# Substitutions in a helical minibinder against a Lactobacillus iron-sulfur cluster biosynthesis family protein

Target sequence: MSNSETVNVNIKSAAADKVKNQVEDGQIVLLSLNDGSNKYSDVGGSCAAGSRFQFVILDKQDPDFSIEVENNAGLKIYTSPAEMQYLGNDLVVDVKNAAMSLSDDSGVIDGAMTINEYKPSDQ

Starting binder, 64 residues: NVIEEYRKALGLSEEEFEEKRKKDEKHFELVYELLGGEGMSFEELREKMYRIRLERVLRNLAAQ

Modelled complex:
Amino acid sequence: MSNSETVNVNIKSAAADKVKNQVEDGQIVLLSLNDGSNKYSDVGGSCAAGSRFQFVILDKQDPDFSIEVENNAGLKIYTSPAEMQYLGNDLVVDVKNAAMSLSDDSGVIDGAMTINEYKPSDQ
Amino acid sequence: NVIEEYRKALGLSEEEFEEKRKKDEKHFELVYELLGGEGMSFEELREKMYRIRLERVLRNLAAQ
């Protein structure tokens, strides 16, 4: 991949603490839609497309999520082209009112972003 | 015009919006390249991504 523009997320300290507390050595993190559109979604009802996101903690990389997300928290974060359609520039993850919030240069994307650990052995 | 509606929803003049439009268009080109052009022309993707952004901004304004 060339050194052209890449995806970067600024993870504020409170949010970084929350994610790092759940990520073990060797694990990776997906920046993933949580709107029912992929296998990691844990919502039971329909949501507006692109309105919900989560960090998904995995033991192994998913080849469908091959886009590296640069970050200031020292995490191995990946996303996919499907997510990129809903993500803008200047991504920020912060904690607001005890909830994790994802935003970009046009405002809040998801004010109730979650963290979930996915164990494929359940298949 | 979805682009003009988006600019207005952001509360930006044409001059203020110009730099954002350039950054946004570069991002749309990247997404198009990552998708490999599957099932969508660049113009169709650009229109879709502007509509996603507009609807999100309007949602956020309504919540405030």

The target is an iron-sulfur cluster biosynthesis family protein from Lactobacillus, and the sequence shown may be one domain of it. The site centers on a short helix bearing Pro81, Met84, Gln85 and Tyr86, the loop that follows it through Asn89, and a second loop from Asp104 to Ile109. The binder meets this surface mainly with its second and third helices.

Every structure and binding effect here comes from prediction, so each is a plausible estimate that no experiment has checked. Each mutant is compared with the baseline, the best design up to that point.

## E33R

The E33R mutant shows essentially unchanged predicted binding. Glu33, in the binder's second helix, has no steady contact with the target, whereas arginine forms a salt bridge with target Glu5. That pair lies at the edge of the site, where water may screen much of the attraction. The baseline keeps Glu33.

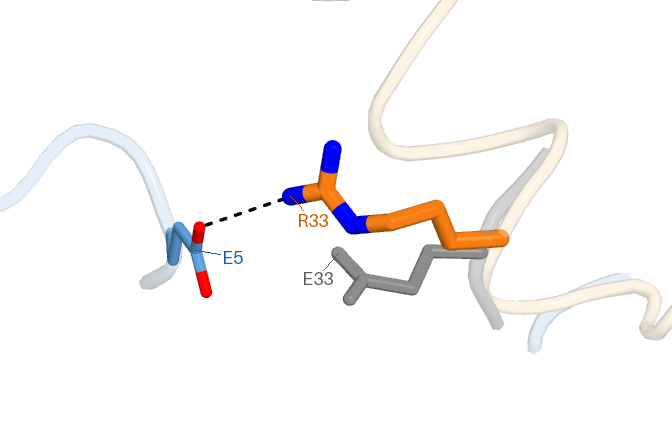
E33R beside target Glu5, with the old side chain in gray, the new one in orange and the target in blue. Here and below, any dashes link polar atoms that lie close in one sampled model; a bond that most other predictions lack is treated as absent in the text.

## K48F

Introduced into the binder's third helix, K48F lowers the predicted affinity. Lys48 hydrogen-bonds to target Gln85, while phenylalanine can only rest against Gln85 and Tyr86. Binder His27 gains contact with target Gly88 and Asn89, but binder Tyr6 and Lys20 lose their hydrogen bonds to target Ser106. The added packing apparently does not repay the lost polar contacts, and Lys48 stays.

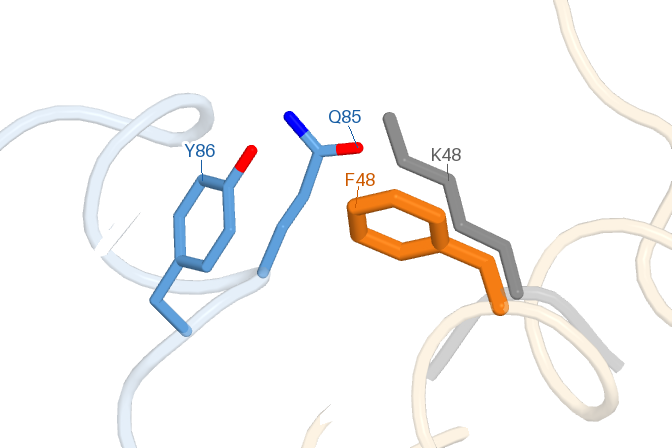
K48F with target Gln85 and Tyr86.

## K20R

Against the baseline, the K20R mutant wins on predicted affinity. Lys20, in the second helix, forms a salt bridge with target Asp105 and a hydrogen bond with Ser106. Arginine gives up the Ser106 bond but keeps the salt bridge, lies against Asp105 and hydrogen-bonds to its backbone. Its broad guanidinium group probably suits a loop offering both a carboxylate and backbone acceptors.

Further along the helix, binder Asp24 gains a hydrogen bond to target Asn89, and His27 and Leu30 settle against target Met84. Binder Lys23, Val31 and Leu34 lose contact with target Asp90, Gln85 and Ile67, respectively. K20R becomes part of the baseline.

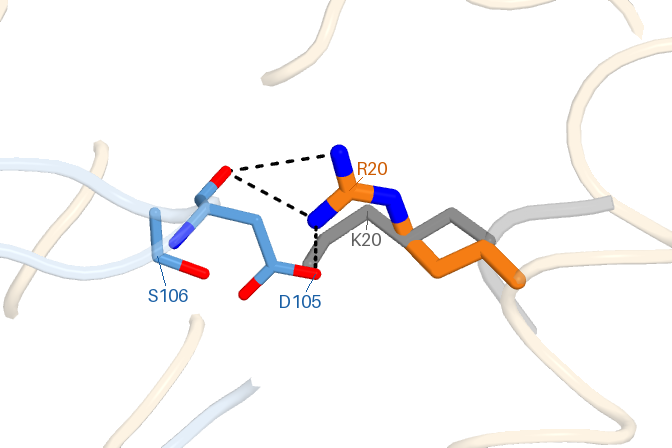
K20R with target Asp105 and Ser106.

## L34Y

The predicted outcome of L34Y is a loss of binding. Leu34, in the second helix, sits against target Pro81 and Met84. Tyrosine keeps Pro81 and reaches Ile67 but leaves Met84. This nonpolar patch seems sensitive to shape, and a long, flat ring may fit it less well than leucine does. Leu34 is retained.

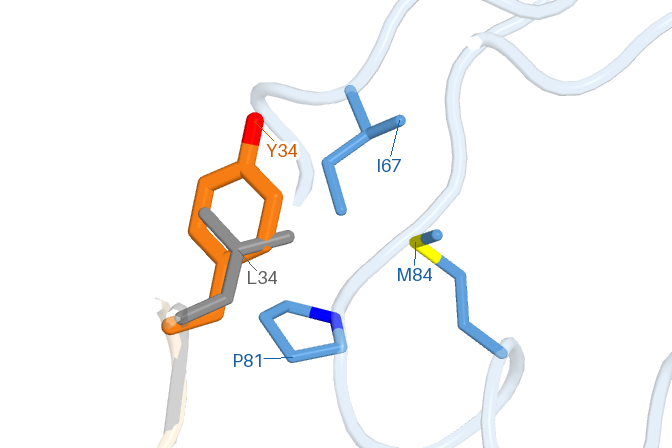
L34Y with target Ile67, Pro81 and Met84.

## N60T

Next to the baseline, the N60T mutant is predicted to bind about equally well. Asn60, late in the third helix, lies against target Gly107 and Val108 and hydrogen-bonds to the Val108 backbone. Threonine loses the packing on Val108 but preserves the Gly107 contact and the hydrogen bond, which suggests that a small polar side chain is enough. The baseline keeps Asn60.

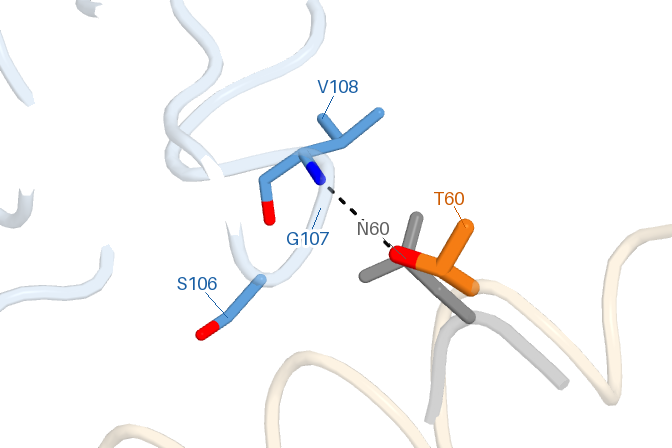
N60T with target Ser106, Gly107 and Val108.

## M49R

For binding to the target, M49R is predicted to be strongly unfavorable. Met49, in the third helix, rests on target Gln85. Arginine keeps that contact and adds a hydrogen bond, but binder Lys48 loses its own bond to Gln85, and binder Leu34 loses target Met84. Binder Val31 regains contact with Gln85. Methionine's flexible, uncharged chain may simply fit better here than a second positive charge beside Lys48. Met49 stays.

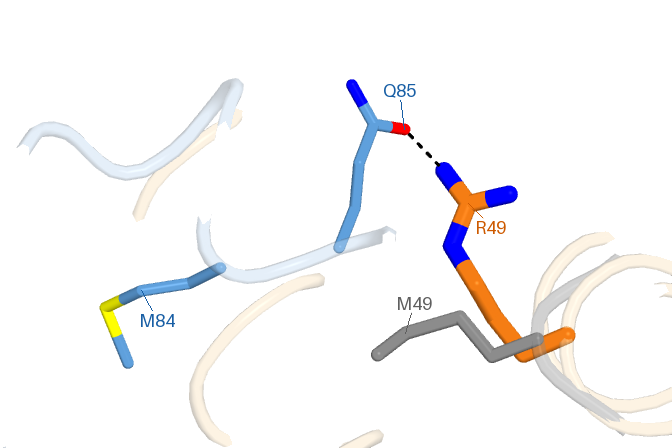
M49R with target Met84 and Gln85.

## H27Y

The H27Y mutant shows improved predicted binding. His27, in the middle of the second helix, packs against target Met84 and hydrogen-bonds to the backbone of Met84 and Leu87. Tyrosine does the same, while binder Leu34 recovers its contact with target Ile67. With the partners at position 27 unchanged, the cause is uncertain, though the larger ring may cover Met84 better while its hydroxyl serves the backbone. H27Y joins K20R in the baseline.

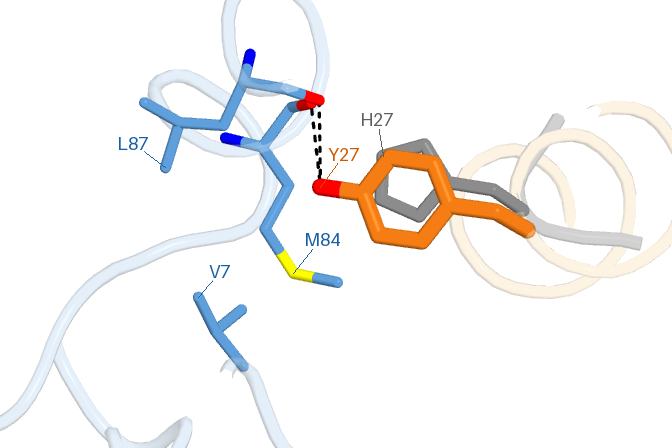
H27Y with target Val7, Met84 and Leu87.

## L30E

Placed in the second helix, L30E leaves the predicted affinity about where it was. Binder Leu30 lies against target Met84. Glutamate instead meets target Ser4 and Glu5 and hydrogen-bonds to the Glu5 backbone. The new polar contact may offset the lost nonpolar one, or neither may count for much. Leu30 remains.

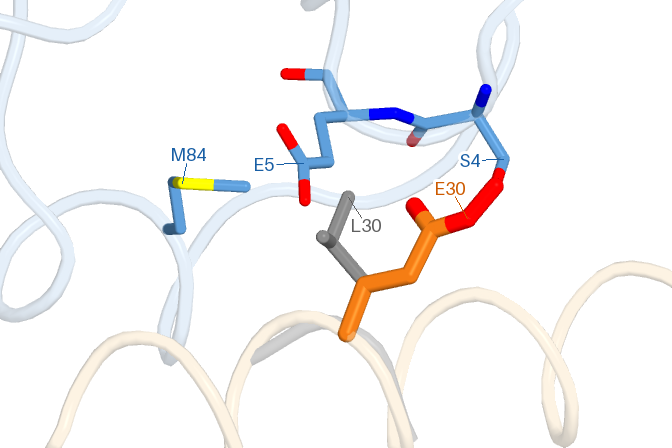
L30E with target Ser4, Glu5 and Met84.

## N60I

Against the baseline, the N60I mutant loses heavily on predicted affinity. Isoleucine still touches target Gly107, but Asn60's packing and backbone hydrogen bond at Val108 are gone. Binder Arg56 also loses packing on target Asp104, Ser106 and Gly107. New salt bridges, from binder Lys23 to target Asp90 and binder Arg53 to target Asp105, do not compensate.

Threonine is branched at the same carbon as isoleucine and is tolerated, so the missing polar group is the likelier cause. Asn60 is kept.

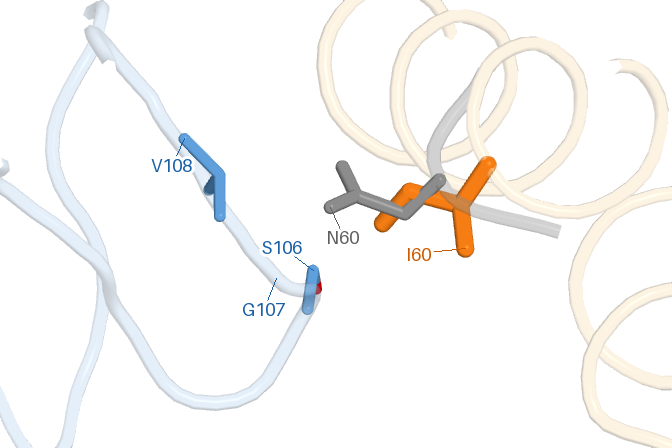
N60I with target Ser106, Gly107 and Val108.

## R56H

The predicted outcome of R56H is weaker binding. Arg56, in the third helix, lies along target Asp104 and Ser106 through Ile109, forms a salt bridge with Asp104 and hydrogen-bonds to the Tyr86 backbone. Histidine retains only the packing on Ile109. Binder Tyr27 and Arg59 also lose their hydrogen bonds to the backbone of target Leu87 and Val108, respectively. Shorter and mostly neutral, histidine presumably cannot link the target's helix and loop as arginine does. Arg56 stays.

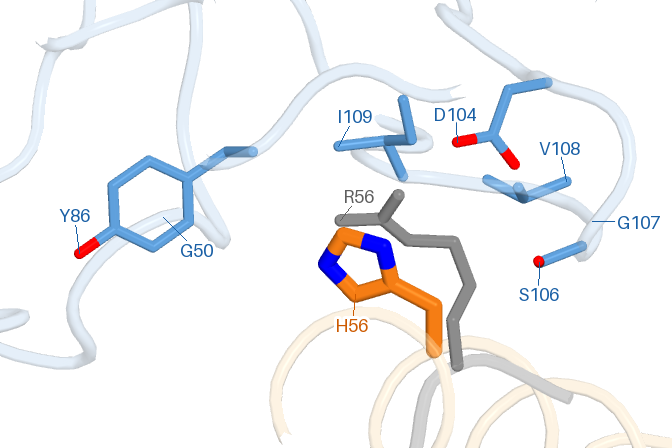
R56H with target Gly50, Tyr86, Asp104 and Ser106 through Ile109.

## M49L

Next to the baseline, the M49L mutant is predicted to bind worse. Leucine packs against target Gln85 just as methionine does, so the local contact does not explain the loss. Elsewhere, binder Arg56 loses packing on target Asp104 and Ser106, and binder Asp24 loses its bond to target Asn89, although Arg20, Lys23 and Tyr27 of the binder gain contacts. With both arginine and leucine falling short, the position may need a side chain that is at once unbranched and nonpolar. Met49 is retained.

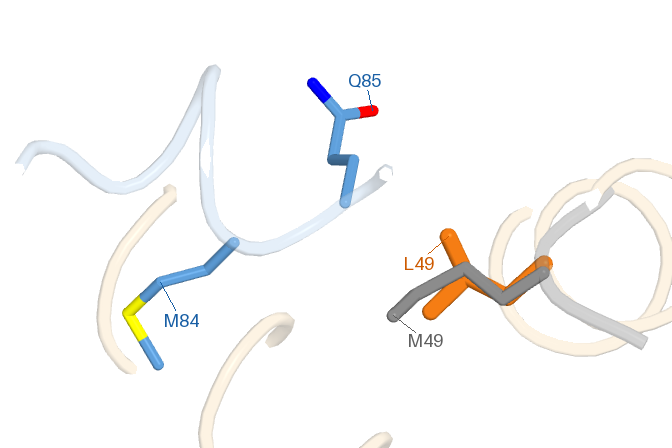
M49L with target Met84 and Gln85.

## R59T

R59T has no real predicted effect on binding. Arg59, late in the third helix, hydrogen-bonds to the backbone of target Val108, while threonine makes no steady contact with the target. The bond appears dispensable, perhaps because binder Asn60 also engages that backbone. The baseline keeps Arg59.

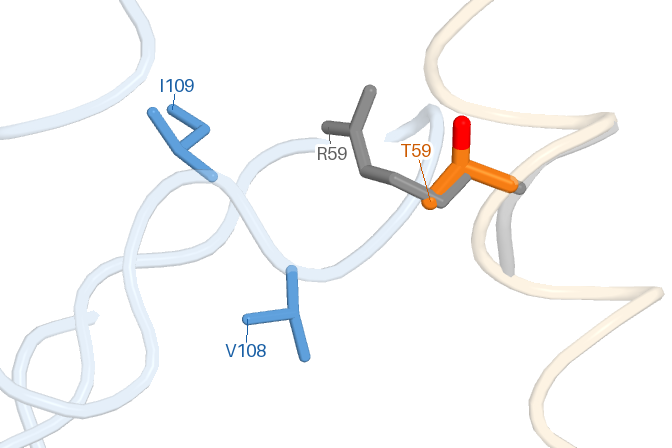
R59T with target Val108 and Ile109.

## R56L

The R56L mutant shows greatly reduced predicted binding. The binder adopts a different pose, in which Leu56 rests against target Ser37 and Ala49. Leucine can supply neither the salt bridge to target Asp104 nor the hydrogen bond to the Tyr86 backbone, and their loss probably undermines the original placement. Arg56 remains.

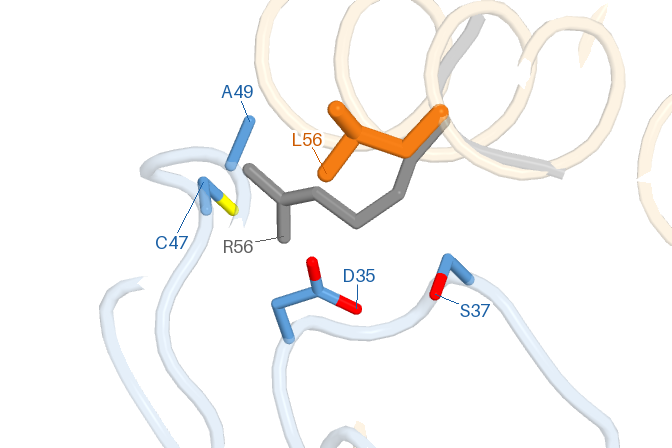
R56L with target Asp35, Ser37, Cys47 and Ala49, the old binder laid onto the new pose.

## R56S

Introduced into the binder, R56S severely compromises the predicted affinity. No reliable pose emerges, so no contacts can be assigned to the serine. It can form hydrogen bonds, but it likely lacks both the reach and the charge that arginine brings to target Tyr86 and Asp104. The substitution is not kept.

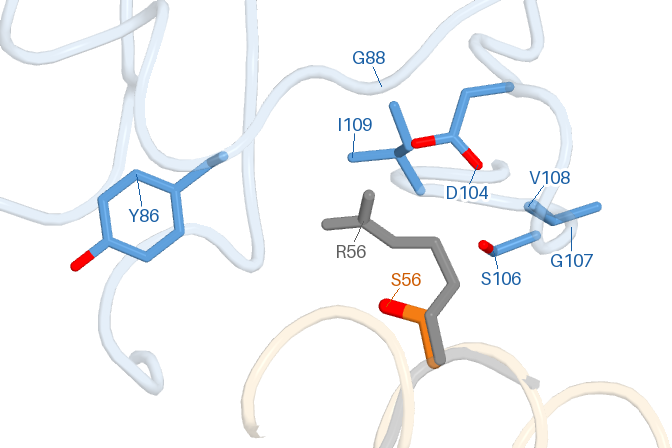
R56S with target Tyr86, Gly88, Asp104 and Ser106 through Ile109, the mutant laid onto the baseline's pose.

## D24E

Against the baseline, the D24E mutant roughly ties on predicted affinity. Asp24, in the second helix, hydrogen-bonds to target Asn89 and sits near the like-charged target Asp105. Glutamate loses the bond and remains near Asp105, while binder Arg20 replaces Tyr6 as a hydrogen-bond partner of target Ser106. The Asn89 bond seems to matter little. Because both residues are acidic, the cost of the nearby like charge is untested. Asp24 stays.

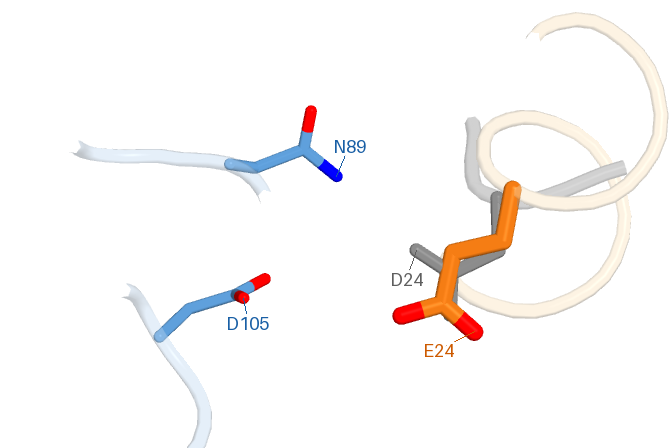
D24E with target Asn89 and Asp105.

## R56A

The predicted outcome of R56A is a large loss of binding. The binder again takes a different pose, with Ala56 only grazing target Ser37 and Ala49. Alanine is small and favors helices, so the loss probably reflects the missing arginine contacts at target Tyr86 and the Asp104 loop rather than crowding. Arg56 is kept.

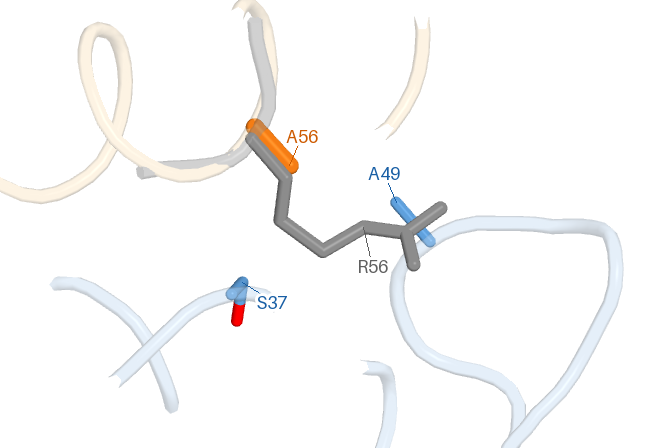
R56A with target Ser37 and Ala49, the old binder laid onto the new pose.

## L34I

Next to the baseline, the L34I mutant is predicted to bind far worse. Isoleucine touches the same target residues as leucine, Ile67, Pro81 and Met84, so these contacts do not account for the drop. Binder Arg20 and Lys23 gain polar contacts, while binder Arg56 loses packing on target Asp104 and Ser106, and binder Asp24 lets go of target Asn89. Branching close to the backbone may shift how the helix sits. As with tyrosine, shape seems to matter more than hydrophobicity alone, and Leu34 stays.

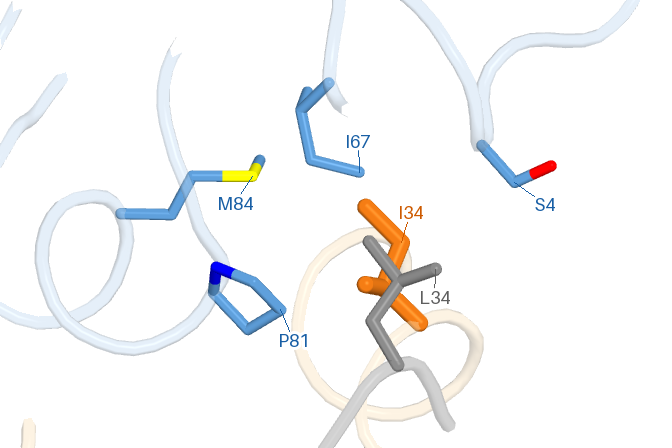
L34I with target Ser4, Ile67, Pro81 and Met84.

## L45N

For binding to the target, L45N is predicted to be unfavorable. Leu45, in the third helix, only brushes target Gln85, whereas asparagine hydrogen-bonds to it. Binder Val31 and Arg53 also gain contacts, but binder Arg56 loses packing on target Asp104, and binder Arg59 loses its bond to target Val108. Asparagine is a poorer helix former than leucine, which may outweigh the new bond. Leu45 is retained.

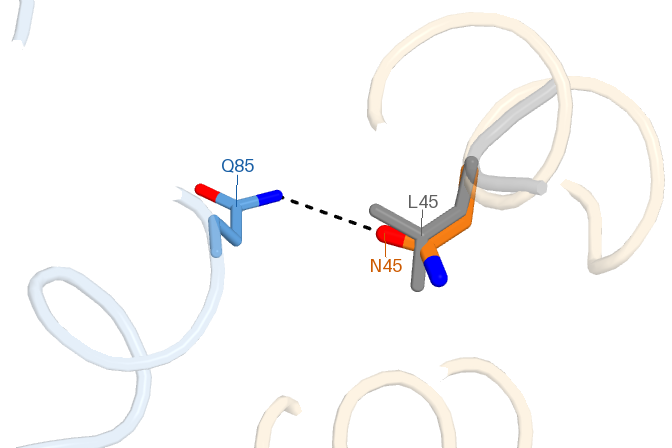
L45N with target Gln85.

## R56Y

The R56Y mutant shows sharply reduced predicted binding. In a different pose, Tyr56 lies against target Ser37, Cys47, Ala48 and Ala49 and hydrogen-bonds to the backbone of Cys47 and Ala49. These contacts lie outside the original site. Bulk and a hydroxyl apparently cannot replace arginine's flexible reach and positive charge, so Arg56 stays.

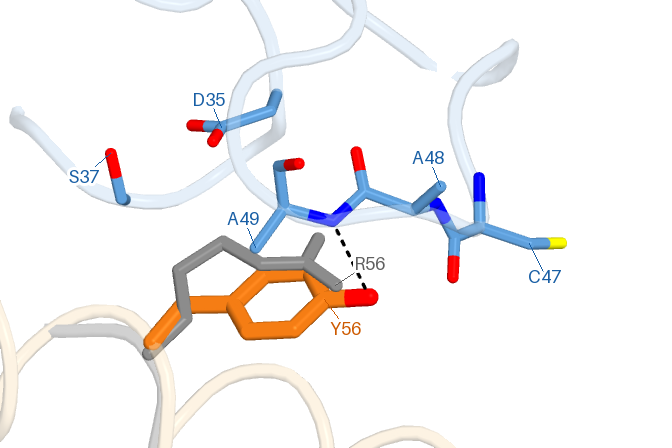
R56Y with target Asp35, Ser37, Cys47, Ala48 and Ala49, the old binder laid onto the new pose.

## The resulting design

The best design carries K20R and H27Y. It is predicted to bind far better than the starting binder, and its interface is modelled with confidence.

Final sequence: NVIEEYRKALGLSEEEFEERRKKDEKYFELVYELLGGEGMSFEELREKMYRIRLERVLRNLAAQ

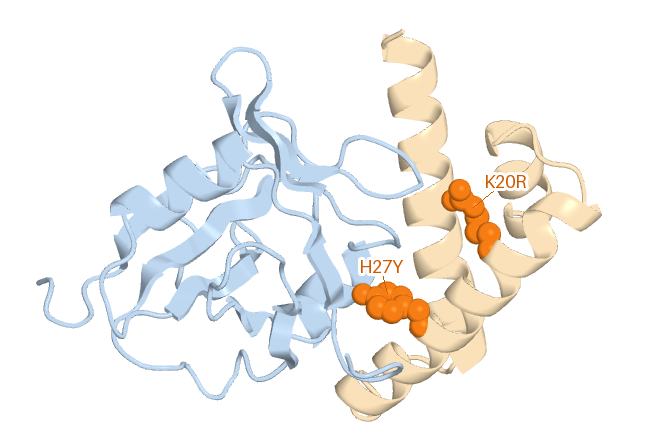
The final complex, with the target in pale blue, the binder in pale orange and the side chains that differ from the start as orange spheres.

## What this target wants from a binder

Along the target's Asp104 to Ile109 loop, the predictions favor long, positive side chains that also reach backbone atoms. Binder Arg56 is the clearest case, linking Asp104 to the Tyr86 backbone: every replacement tried weakens predicted binding, and all but histidine change the pose or leave it uncertain. Arginine is also preferred to lysine at binder position 20, facing target Asp105. Position 60 needs a polar group for the target's Val108 backbone, which asparagine or threonine supplies.

Around the target's short helix, the predictions favor a close fit. Binder Tyr27 combines a ring against Met84 with hydrogen bonds to the backbone, and Leu34 suits the patch formed by target Ile67, Pro81 and Met84. Facing target Gln85, the preferred binder residues are Leu45, Lys48 and Met49.

The changes to avoid are nonpolar replacements for the polar contacts at binder positions 48, 56 and 60, reshaped side chains at 34 and 49, and polar residues at 45 or 49, even when they add a hydrogen bond to target Gln85. Binder positions 24, 30, 33 and 59 each tolerate the substitution tried, but none of those substitutions brings a predicted gain.